The starting design was an 86-residue helical minibinder directed at a phage-related protein from Chromatiales, whose sequence here may represent a single domain. All structures and effects on binding were computed, not measured.

Target sequence: MLEYQGIRLTIRYCEQPPQGVDPSAWSPPSWDQALAHIPAKKHGSIFAKMLARQTILADKAQLRSPDHWNTEGETPDGKRFYAIKVDKIRAYGWFSIRHKGVFFISHFAFKKGQKLASSDANRVIANWRKFEEQQP

Starting binder: DEDEDEEEDEEEAEEHLEEFLREDGSIDEEEERLLEFVKQEARQFRAYLLRQRRRSGISPREVRREFRKYLRIVLRYLRRYRRRRR

A model of the two together, with the target as the first chain:
């Protein structure tokens, strides 16, 4: 089960375990790929902080800007998508229109530069189309 | 945050999570959901660390150290969460 229901929002991941895989032992491939760029001694703190920021977002529908999150770009409907920030890790996501009260986490990424990578923007938009325009 | 990990007491991290989970008193539905999410994330992190041990050869001691660091930070957050609700 890769979602968390808070007071204001449900956080839901676009990445889901394959059928038959135990969710408790699985993590999104984008998360593992992003952490591969980070020294192992930081992994515990990054895991914990990302958990906390997701739960705060779920309860308050916002985080402290710019330290904990930013708007990063636009979805095709002209609304904004966001990055939750922990160290150089970003969780990109958006507030769902179709699924009221849901904030989708598109994927996790390691941010090397100051600019949003086009591959990350394209991935957000692809996931947005999948979950907002297309049936699952 | 290169070499400055938060100060840690590794021996006590796992005990603190168990104490939080065994606290007397009812937990409300929101606290129960948060605790379930924390437990799920802890299992995912431990599984991640074990994969890293196979791939990069980190020692069992390093696995325990990172897991305890995770628990300590989460427990601090959980205590703050509980205080804010009371």
């Amino acid at each position: 089960m890769l979602e968390y229901q808070g007071i204001r929002l449900t956080i839901r991941y676009c990445e889901q375990p394959p059928q038959g895989v135990d969710p408790s032992a699985w993590s999104p491939p984008s998360w593992d790929q992003a952490l591969a760029h980070i020294p192992a001694k930081k992994h515990g703190s990054i895991f914990a902080k990302m958990l906390a920021r997701q739960t705060i977002l779920a309860d308050k529908a916002q985080l402290r800007s710019p330290d904990h999150w930013n708007t990063e770009g636009e979805t095709p409907d002209g609304k904004r998508f966001y990055a939750i920030k922990v160290d150089k890790i970003r969780a990109y996501g958006w507030f769902s229109i179709r699924h009221k009260g849901v904030f989708f986490i598109s994927h996790f990424a390691f941010k090397k530069g100051q600019k949003l990578a086009s591959s990350d923007a394209n991935r957000v938009i692809a996931n947005w189309r999948k979950f907002e325009e297309q049936q699952p | 945050d290169e070499d400055e990990d938060e100060e840690e007491d590794e021996e006590e991290a796992e005990e603190h999570l168990e104490e939080f989970l065994r606290e007397d008193g009812s937990i409300d539905e929101e606290e129960e959901r948060l605790l379930e999410f924390v437990k799920q994330e802890a299992r995912q992190f431990r599984a991640y660390l074990l994969r890293q041990r196979r791939r990069s050869g980190i020692s069992p001691r390093e696995v325990r150290r990172e897991f305890r660091k995770y628990l300590r930070i989460v427990l601090r957050y959980l205590r703050r969460y509980r205080r804010r609700r009371r």

The binder sat with its second and third helices against the target. Along helix 2, Leu34, Phe37 and Val38 covered a patch formed by target Tyr4, Leu51 and Thr55. Further on, binder Gln44 hydrogen-bonded to the backbone of the target loop spanning Pro23 to Ser27, while binder Phe45 and Tyr48 met target His43 and Phe47. Binder Arg51 formed a salt bridge with target Asp32. Helix 3 laid Glu66, Lys69, Tyr70, Ile73, Val74 and Tyr77 along the target's helical stretch from Lys41 to Ile56.

Each step mutated the reference, meaning the best design so far, and was compared with it. Mutations were carried forward only when the design ranked better.

## Step 1: F37N

F37N ranked far worse than the starting design. Binder Phe37 had rested against target Tyr4, Leu51 and Thr55. Asparagine kept Tyr4 and hydrogen-bonded to the target's Gln5 backbone, but lost the other two partners. A small polar amide probably could not replace the nonpolar surface that the ring had buried.

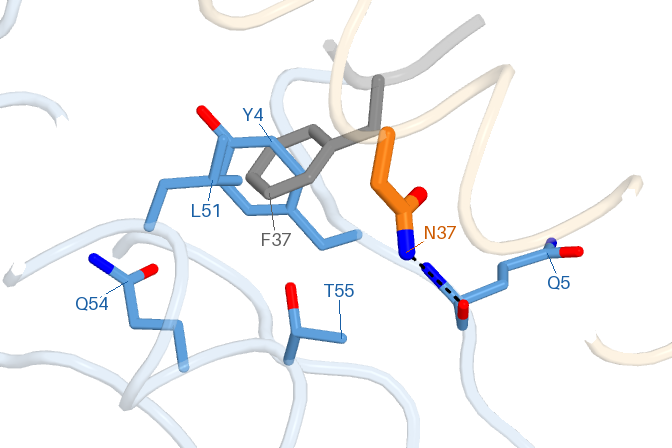
F37N beside target Tyr4, Gln5, Leu51 and Thr55, with the old side chain gray, the new one orange and target residues blue. In every panel, a dashed line is a polar contact in that particular model; the text goes by what most predictions agree on, which may be fewer bonds.

## Step 2: E30D+Y77H

With E30D+Y77H, the ranking was essentially unchanged. The shorter binder Asp30 only grazed target Ile7. Binder His77, like the tyrosine before it, touched target Ala52 and Ile56 and hydrogen-bonded to Thr55, suggesting that either polar ring could serve there.

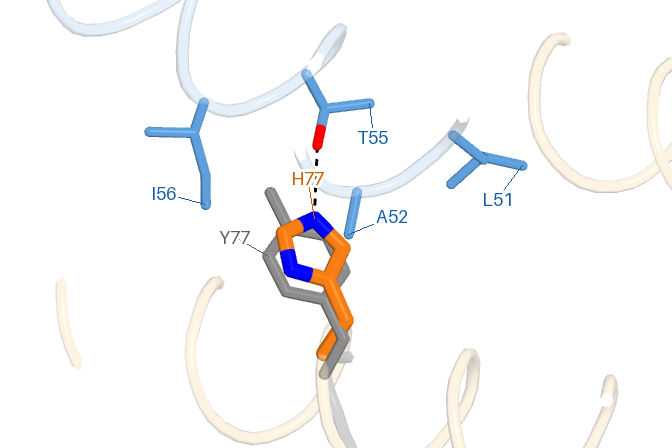
Y77H with target Ala52, Thr55 and Ile56.

## Step 3: A47V

A47V left the design about as likely to bind, by the model. Both alanine and valine lay against target Ala25, so the extra methyl groups found no new partner on the loop.

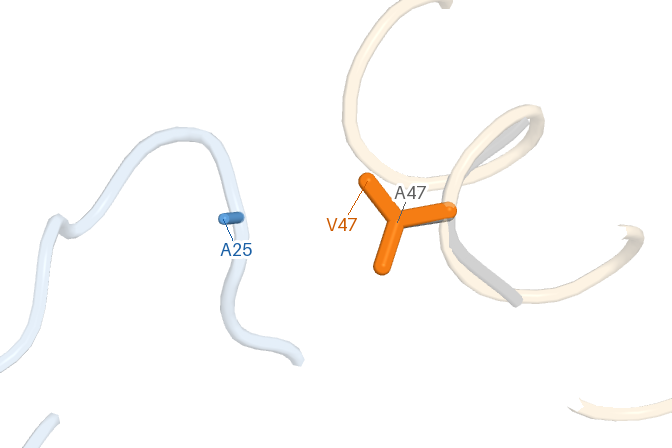
A47V next to target Ala25.

## Step 4: F37W+F45Y

The pair F37W+F45Y ranked worse. Binder Trp37 retained target Tyr4 and Leu51 but lost Thr55. Binder Tyr45 kept the old ring's partners and added a hydrogen bond to the target's Gly44 backbone, while binder Gln44 let go of target Trp26. The larger rings may have shifted helix 2, though neither mutation could be blamed separately.

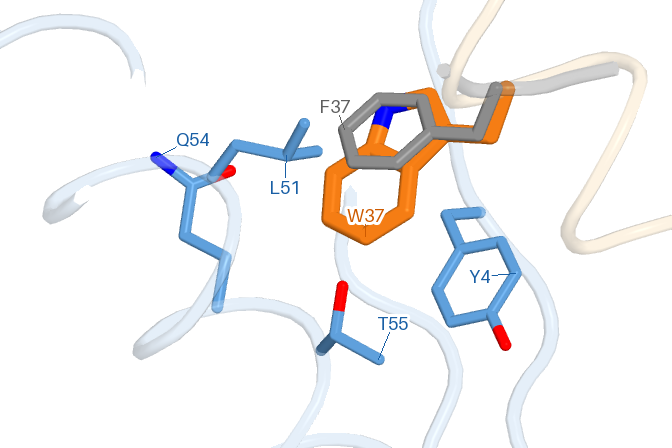
F37W among target Tyr4, Leu51, Gln54 and Thr55.

## Step 5: Y70M+Y77V

By the model, Y70M+Y77V made the design less likely to bind. Binder Met70 still reached target Gly44, Phe47 and Ala48. Binder Val77 held only target Ala52, giving up Ile56 and the hydrogen bond to Thr55. Valine's short, nonpolar side chain was a plausible cause, but losing the ring at binder position 70 may also have mattered.

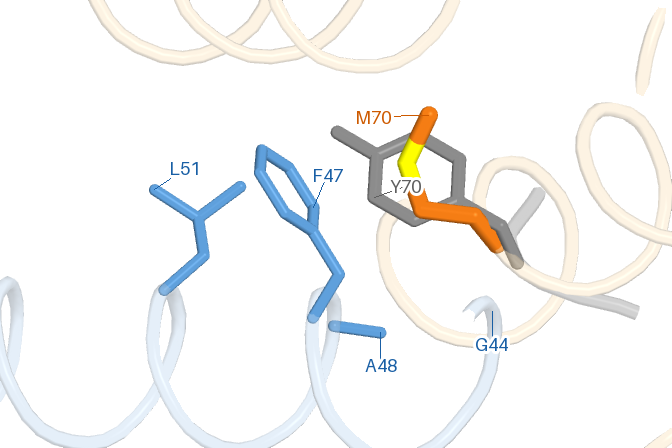
Y70M with target Gly44, Phe47, Ala48 and Leu51.

## Step 6: R85S

R85S made no appreciable difference to the ranking. Binder Arg85, near the end of helix 3, had only brushed target Ile7, and serine made no lasting contact. The position appeared peripheral.

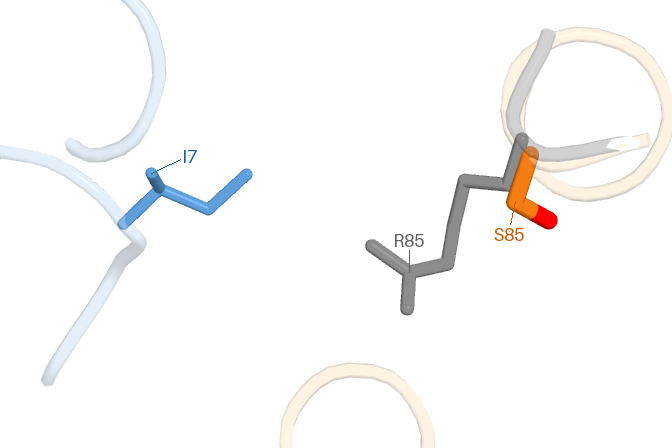
R85S and target Ile7.

## Step 7: R43H

R43H ranked level with the reference. Binder Arg43 had leaned on target Ser24, which histidine scarcely reached, and binder Gln44 lost its packing against target Trp26. Neither contact seemed to contribute much.

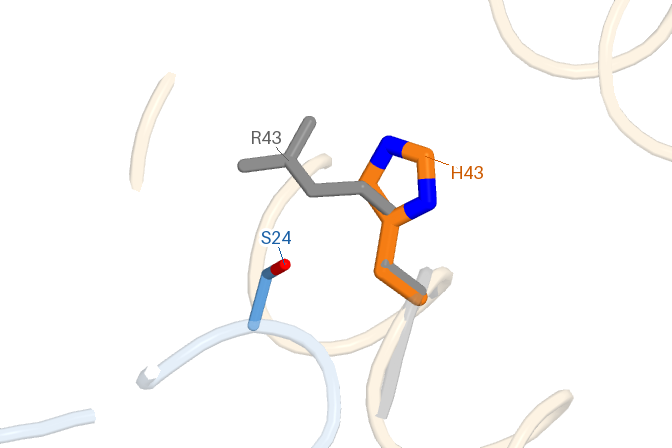
R43H near target Ser24.

## Step 8: F37M+R43L

F37M+R43L was far less likely to bind, by the model. Binder Phe37 had covered target Tyr4, Leu51 and Thr55, and binder Arg43 had touched target Ser24, but the variant could not be placed reliably, leaving its contacts unknown. The earlier single mutations made the loss of Phe37 the likelier cause, without proving it.

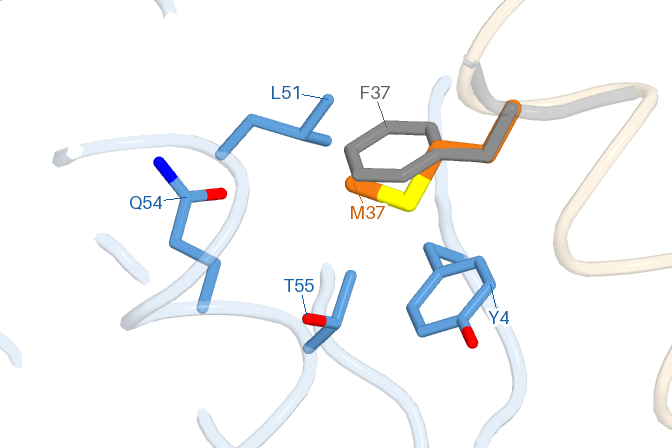
F37M with target Tyr4, Leu51, Gln54 and Thr55.

## Step 9: Y70I

The design carrying Y70I ranked far worse. Binder Tyr70 had lain across target Gly44, Phe47 and Ala48, and no trustworthy arrangement emerged with isoleucine. Glycine and alanine leave a shallow surface on a helix, which a flat ring probably covered better than a shorter, branched side chain could.

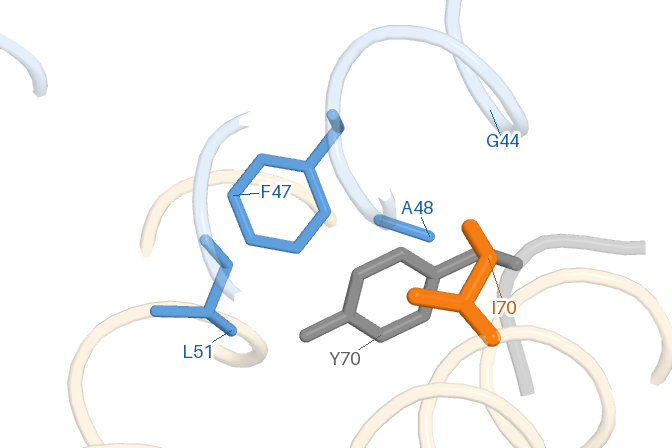
Y70I beside target Gly44, Phe47 and Ala48.

## Step 10: E66N

E66N made binding much less likely, by the model. Binder Glu66 had contacted target Lys41 and hydrogen-bonded to the backbone of target Gly44. The variant's placement was uncertain, but asparagine is shorter and neutral, so it may have lacked both the reach for that backbone and the charge to complement the nearby target lysines.

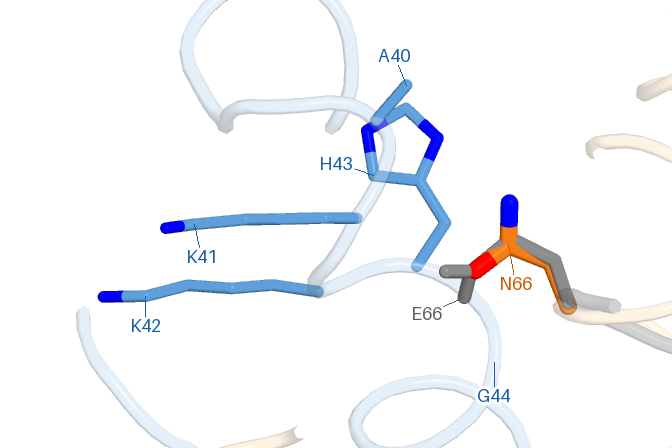
E66N, laid onto the reference's pose, with target Ala40 through Gly44.

## Step 11: F37R

F37R ranked far worse than the reference. The model found no dependable complex, so nothing could be seen to replace the ring's contacts with target Tyr4, Leu51 and Thr55. Burying a charge means stripping away its water, a cost this largely nonpolar patch was unlikely to repay.

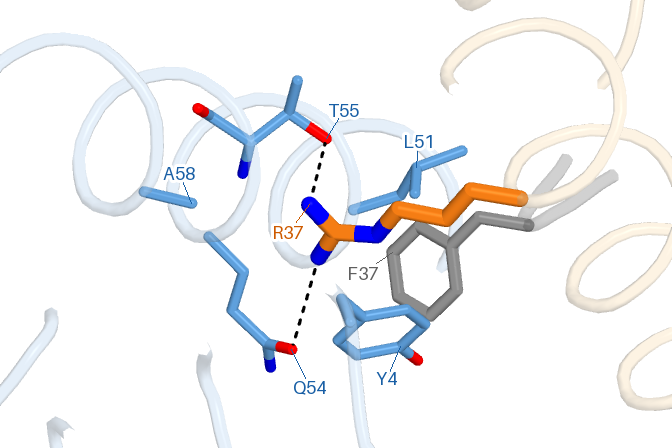
F37R with target Tyr4, Leu51, Thr55 and Ala58.

## Step 12: E41N

E41N ranked better and became the new reference. Binder Asn41 touched target Leu51, just as glutamate had. Nearby, binder Gln40 gained a hydrogen bond to the target's Pro23 backbone and binder Val74 reached Leu51, although binder Leu34 lost target Tyr4. Removing a negative charge beside a leucine may have made this region easier to bury.

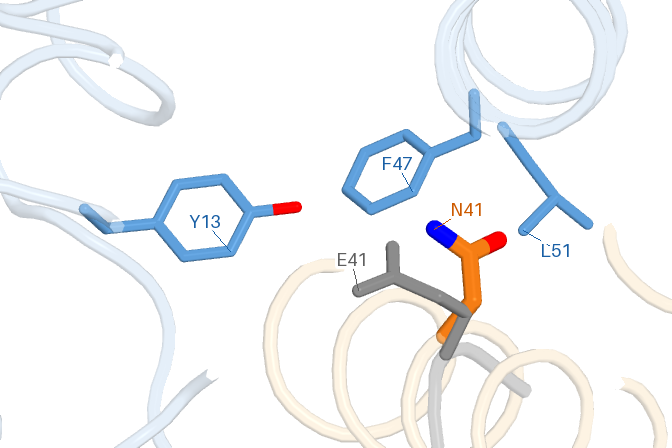
E41N among target Tyr13, Phe47 and Leu51.

## Step 13: Q40N+Y77V

Added to E41N, Q40N+Y77V ranked far worse. Binder Asn40 lost the bond to target Pro23 and only skimmed Ser24. Binder Val77 again kept target Ala52 without Ile56 or the Thr55 hydrogen bond. Shortening both side chains apparently loosened a contact on each helix, in unknown proportions.

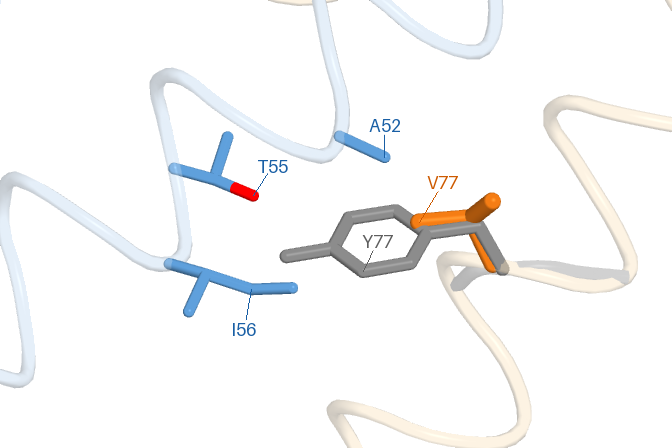
Y77V with target Ala52, Thr55 and Ile56.

## Step 14: R33E+F45R

The model rated R33E+F45R far less likely to bind. Binder Arg33 had hydrogen-bonded to the target's Gln5 backbone, and binder Phe45 had covered target His43, Gly44 and Phe47. The new contacts were too uncertain to read. Either reversing a charge or replacing an interface ring with arginine could have been responsible.

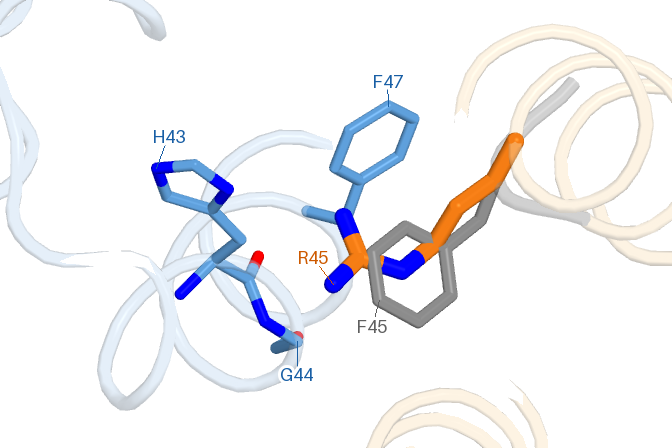
F45R, superimposed on the reference's pose, with target His43, Gly44 and Phe47.

## Step 15: F37L+Y70L

F37L+Y70L gave a far worse ranking. In the reference, binder Phe37 met target Tyr4, Leu51, Gln54 and Thr55, and binder Tyr70 met target Gly44, Phe47 and Ala48. With two leucines, the binder had no well-defined position. Hydrophobicity alone seemed insufficient at one or both sites, where ring shape may have counted.

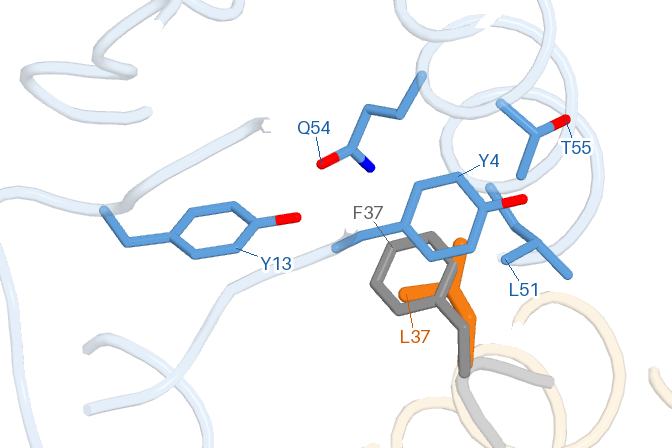
F37L, overlaid on the reference's pose, with target Tyr4, Leu51, Gln54 and Thr55.

## Step 16: Q44I+Y70F

Q44I+Y70F was more likely to bind, by the model, and both mutations joined E41N in the reference. Binder Ile44 gave up glutamine's hydrogen bond to the target's Trp26 backbone, but stayed against Trp26 and Ser27 and added Met1, Ala25 and Phe47. Binder Phe70 kept tyrosine's partners and gained target Leu51. Meanwhile, binder Gln40 moved its hydrogen bond from the backbone of target Pro23 to that of Leu2. Broader nonpolar packing probably outweighed the lost bond, although the gain could not be assigned to either mutation alone.

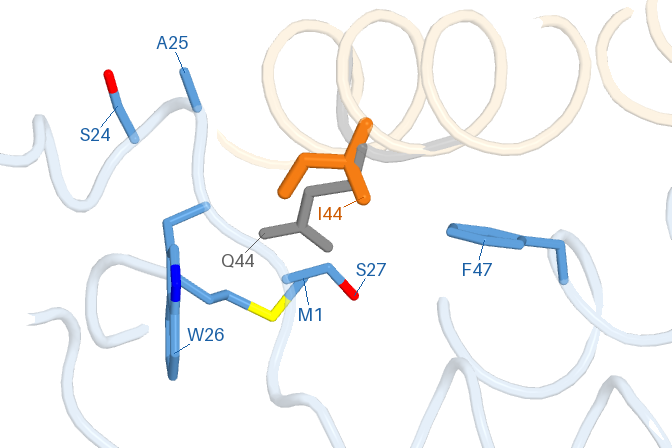
Q44I among target Met1, Ala25, Trp26, Ser27 and Phe47.

## Step 17: N41L+F45L

Against the updated reference, N41L+F45L ranked worse. Binder Leu41 still touched target Leu51, while binder Leu45 kept target His43 and Phe47 but lost Gly44. Contacts elsewhere were both gained and lost, and binder Gln40 no longer hydrogen-bonded to target Leu2. Poorer coverage of the glycine was one possible cause, but an effect of binder Leu41 could not be excluded.

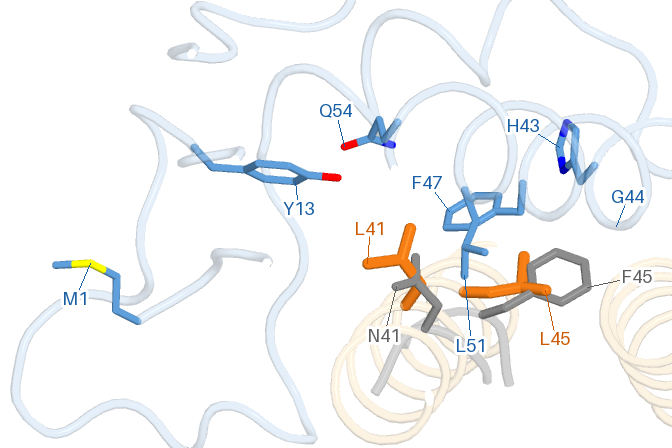
N41L+F45L with target His43, Gly44, Phe47 and Leu51.

## Step 18: H16F+Y77H

H16F+Y77H left the ranking about where it was. Binder position 16, on helix 1, had no persistent target contact with either side chain. Binder His77 preserved the contacts with target Ala52 and Ile56 and the hydrogen bond to Thr55, again appearing an adequate substitute for tyrosine.

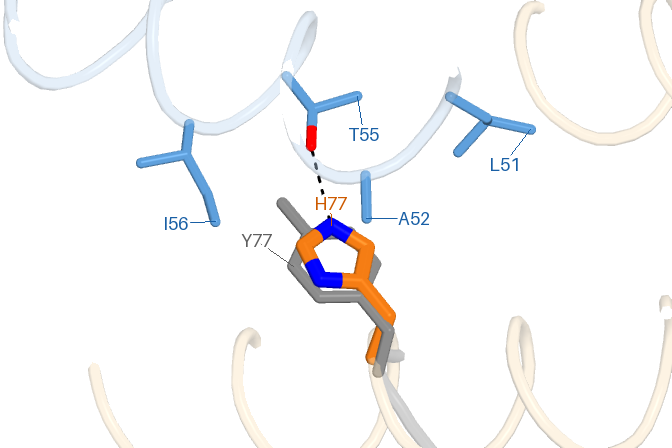
Y77H beside target Leu51, Ala52, Thr55 and Ile56.

## Step 19: Y48H

Y48H was about as likely to bind as the reference, by the model. Binder Tyr48 had rested on target Asp32, Leu35 and His43. Histidine kept Leu35, exchanged Asp32 for target Phe47 and hydrogen-bonded to target His43, in what seemed an even trade.

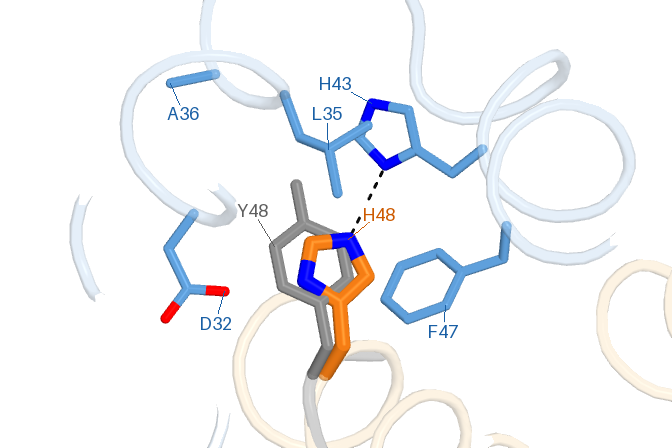
Y48H with target Asp32, Leu35, His43 and Phe47.

## What the predictions favored

The best design overall was E41N+Q44I+Y70F, reached in step 16. It ranked far better than the start, and its interface was predicted with confidence.

Final binder: DEDEDEEEDEEEAEEHLEEFLREDGSIDEEEERLLEFVKQNARIFRAYLLRQRRRSGISPREVRREFRKFLRIVLRYLRRYRRRRR

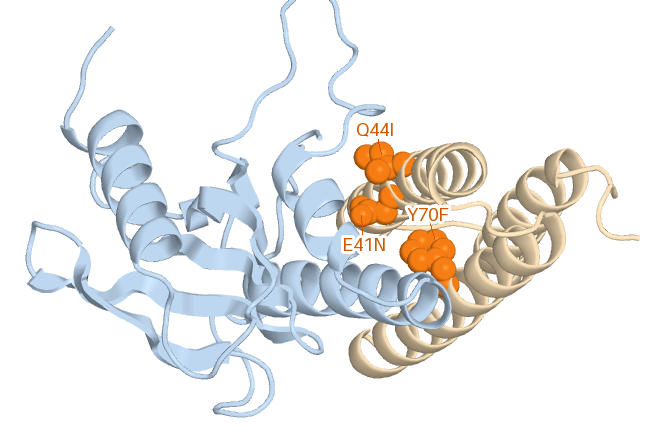
The whole final complex, with the target pale blue, the binder pale orange and the side chains of E41N+Q44I+Y70F as orange spheres.

The predictions favored aromatic rings over the target's surface from Gly44 to Thr55. Binder position 37 did best with phenylalanine, facing target Tyr4, Leu51 and Thr55. Asparagine and arginine were each very costly there, and other replacements ranked worse in pairs. Binder position 70 suited phenylalanine or tyrosine over target Gly44 and Ala48, whereas every design with an aliphatic residue there fell back. Phenylalanine also appeared preferable at binder position 45, though it was never changed alone.

Between these rings, the model preferred neutral asparagine to glutamate at binder position 41, beside target Leu51. It also favored isoleucine at binder position 44, against the target loop, at least together with Phe70. On helix 3, it favored Glu66 reaching the target's Gly44 backbone, and tyrosine or histidine at binder position 77, able to span target Ala52 and Ile56 while hydrogen-bonding to Thr55.

Binder positions 16, 30, 43, 47, 48 and 85 each tolerated a substitution without benefit. What the predictions argued against was placing charge on the nonpolar patch, exchanging the central rings for aliphatic side chains, and shortening polar side chains beyond the reach of their partners.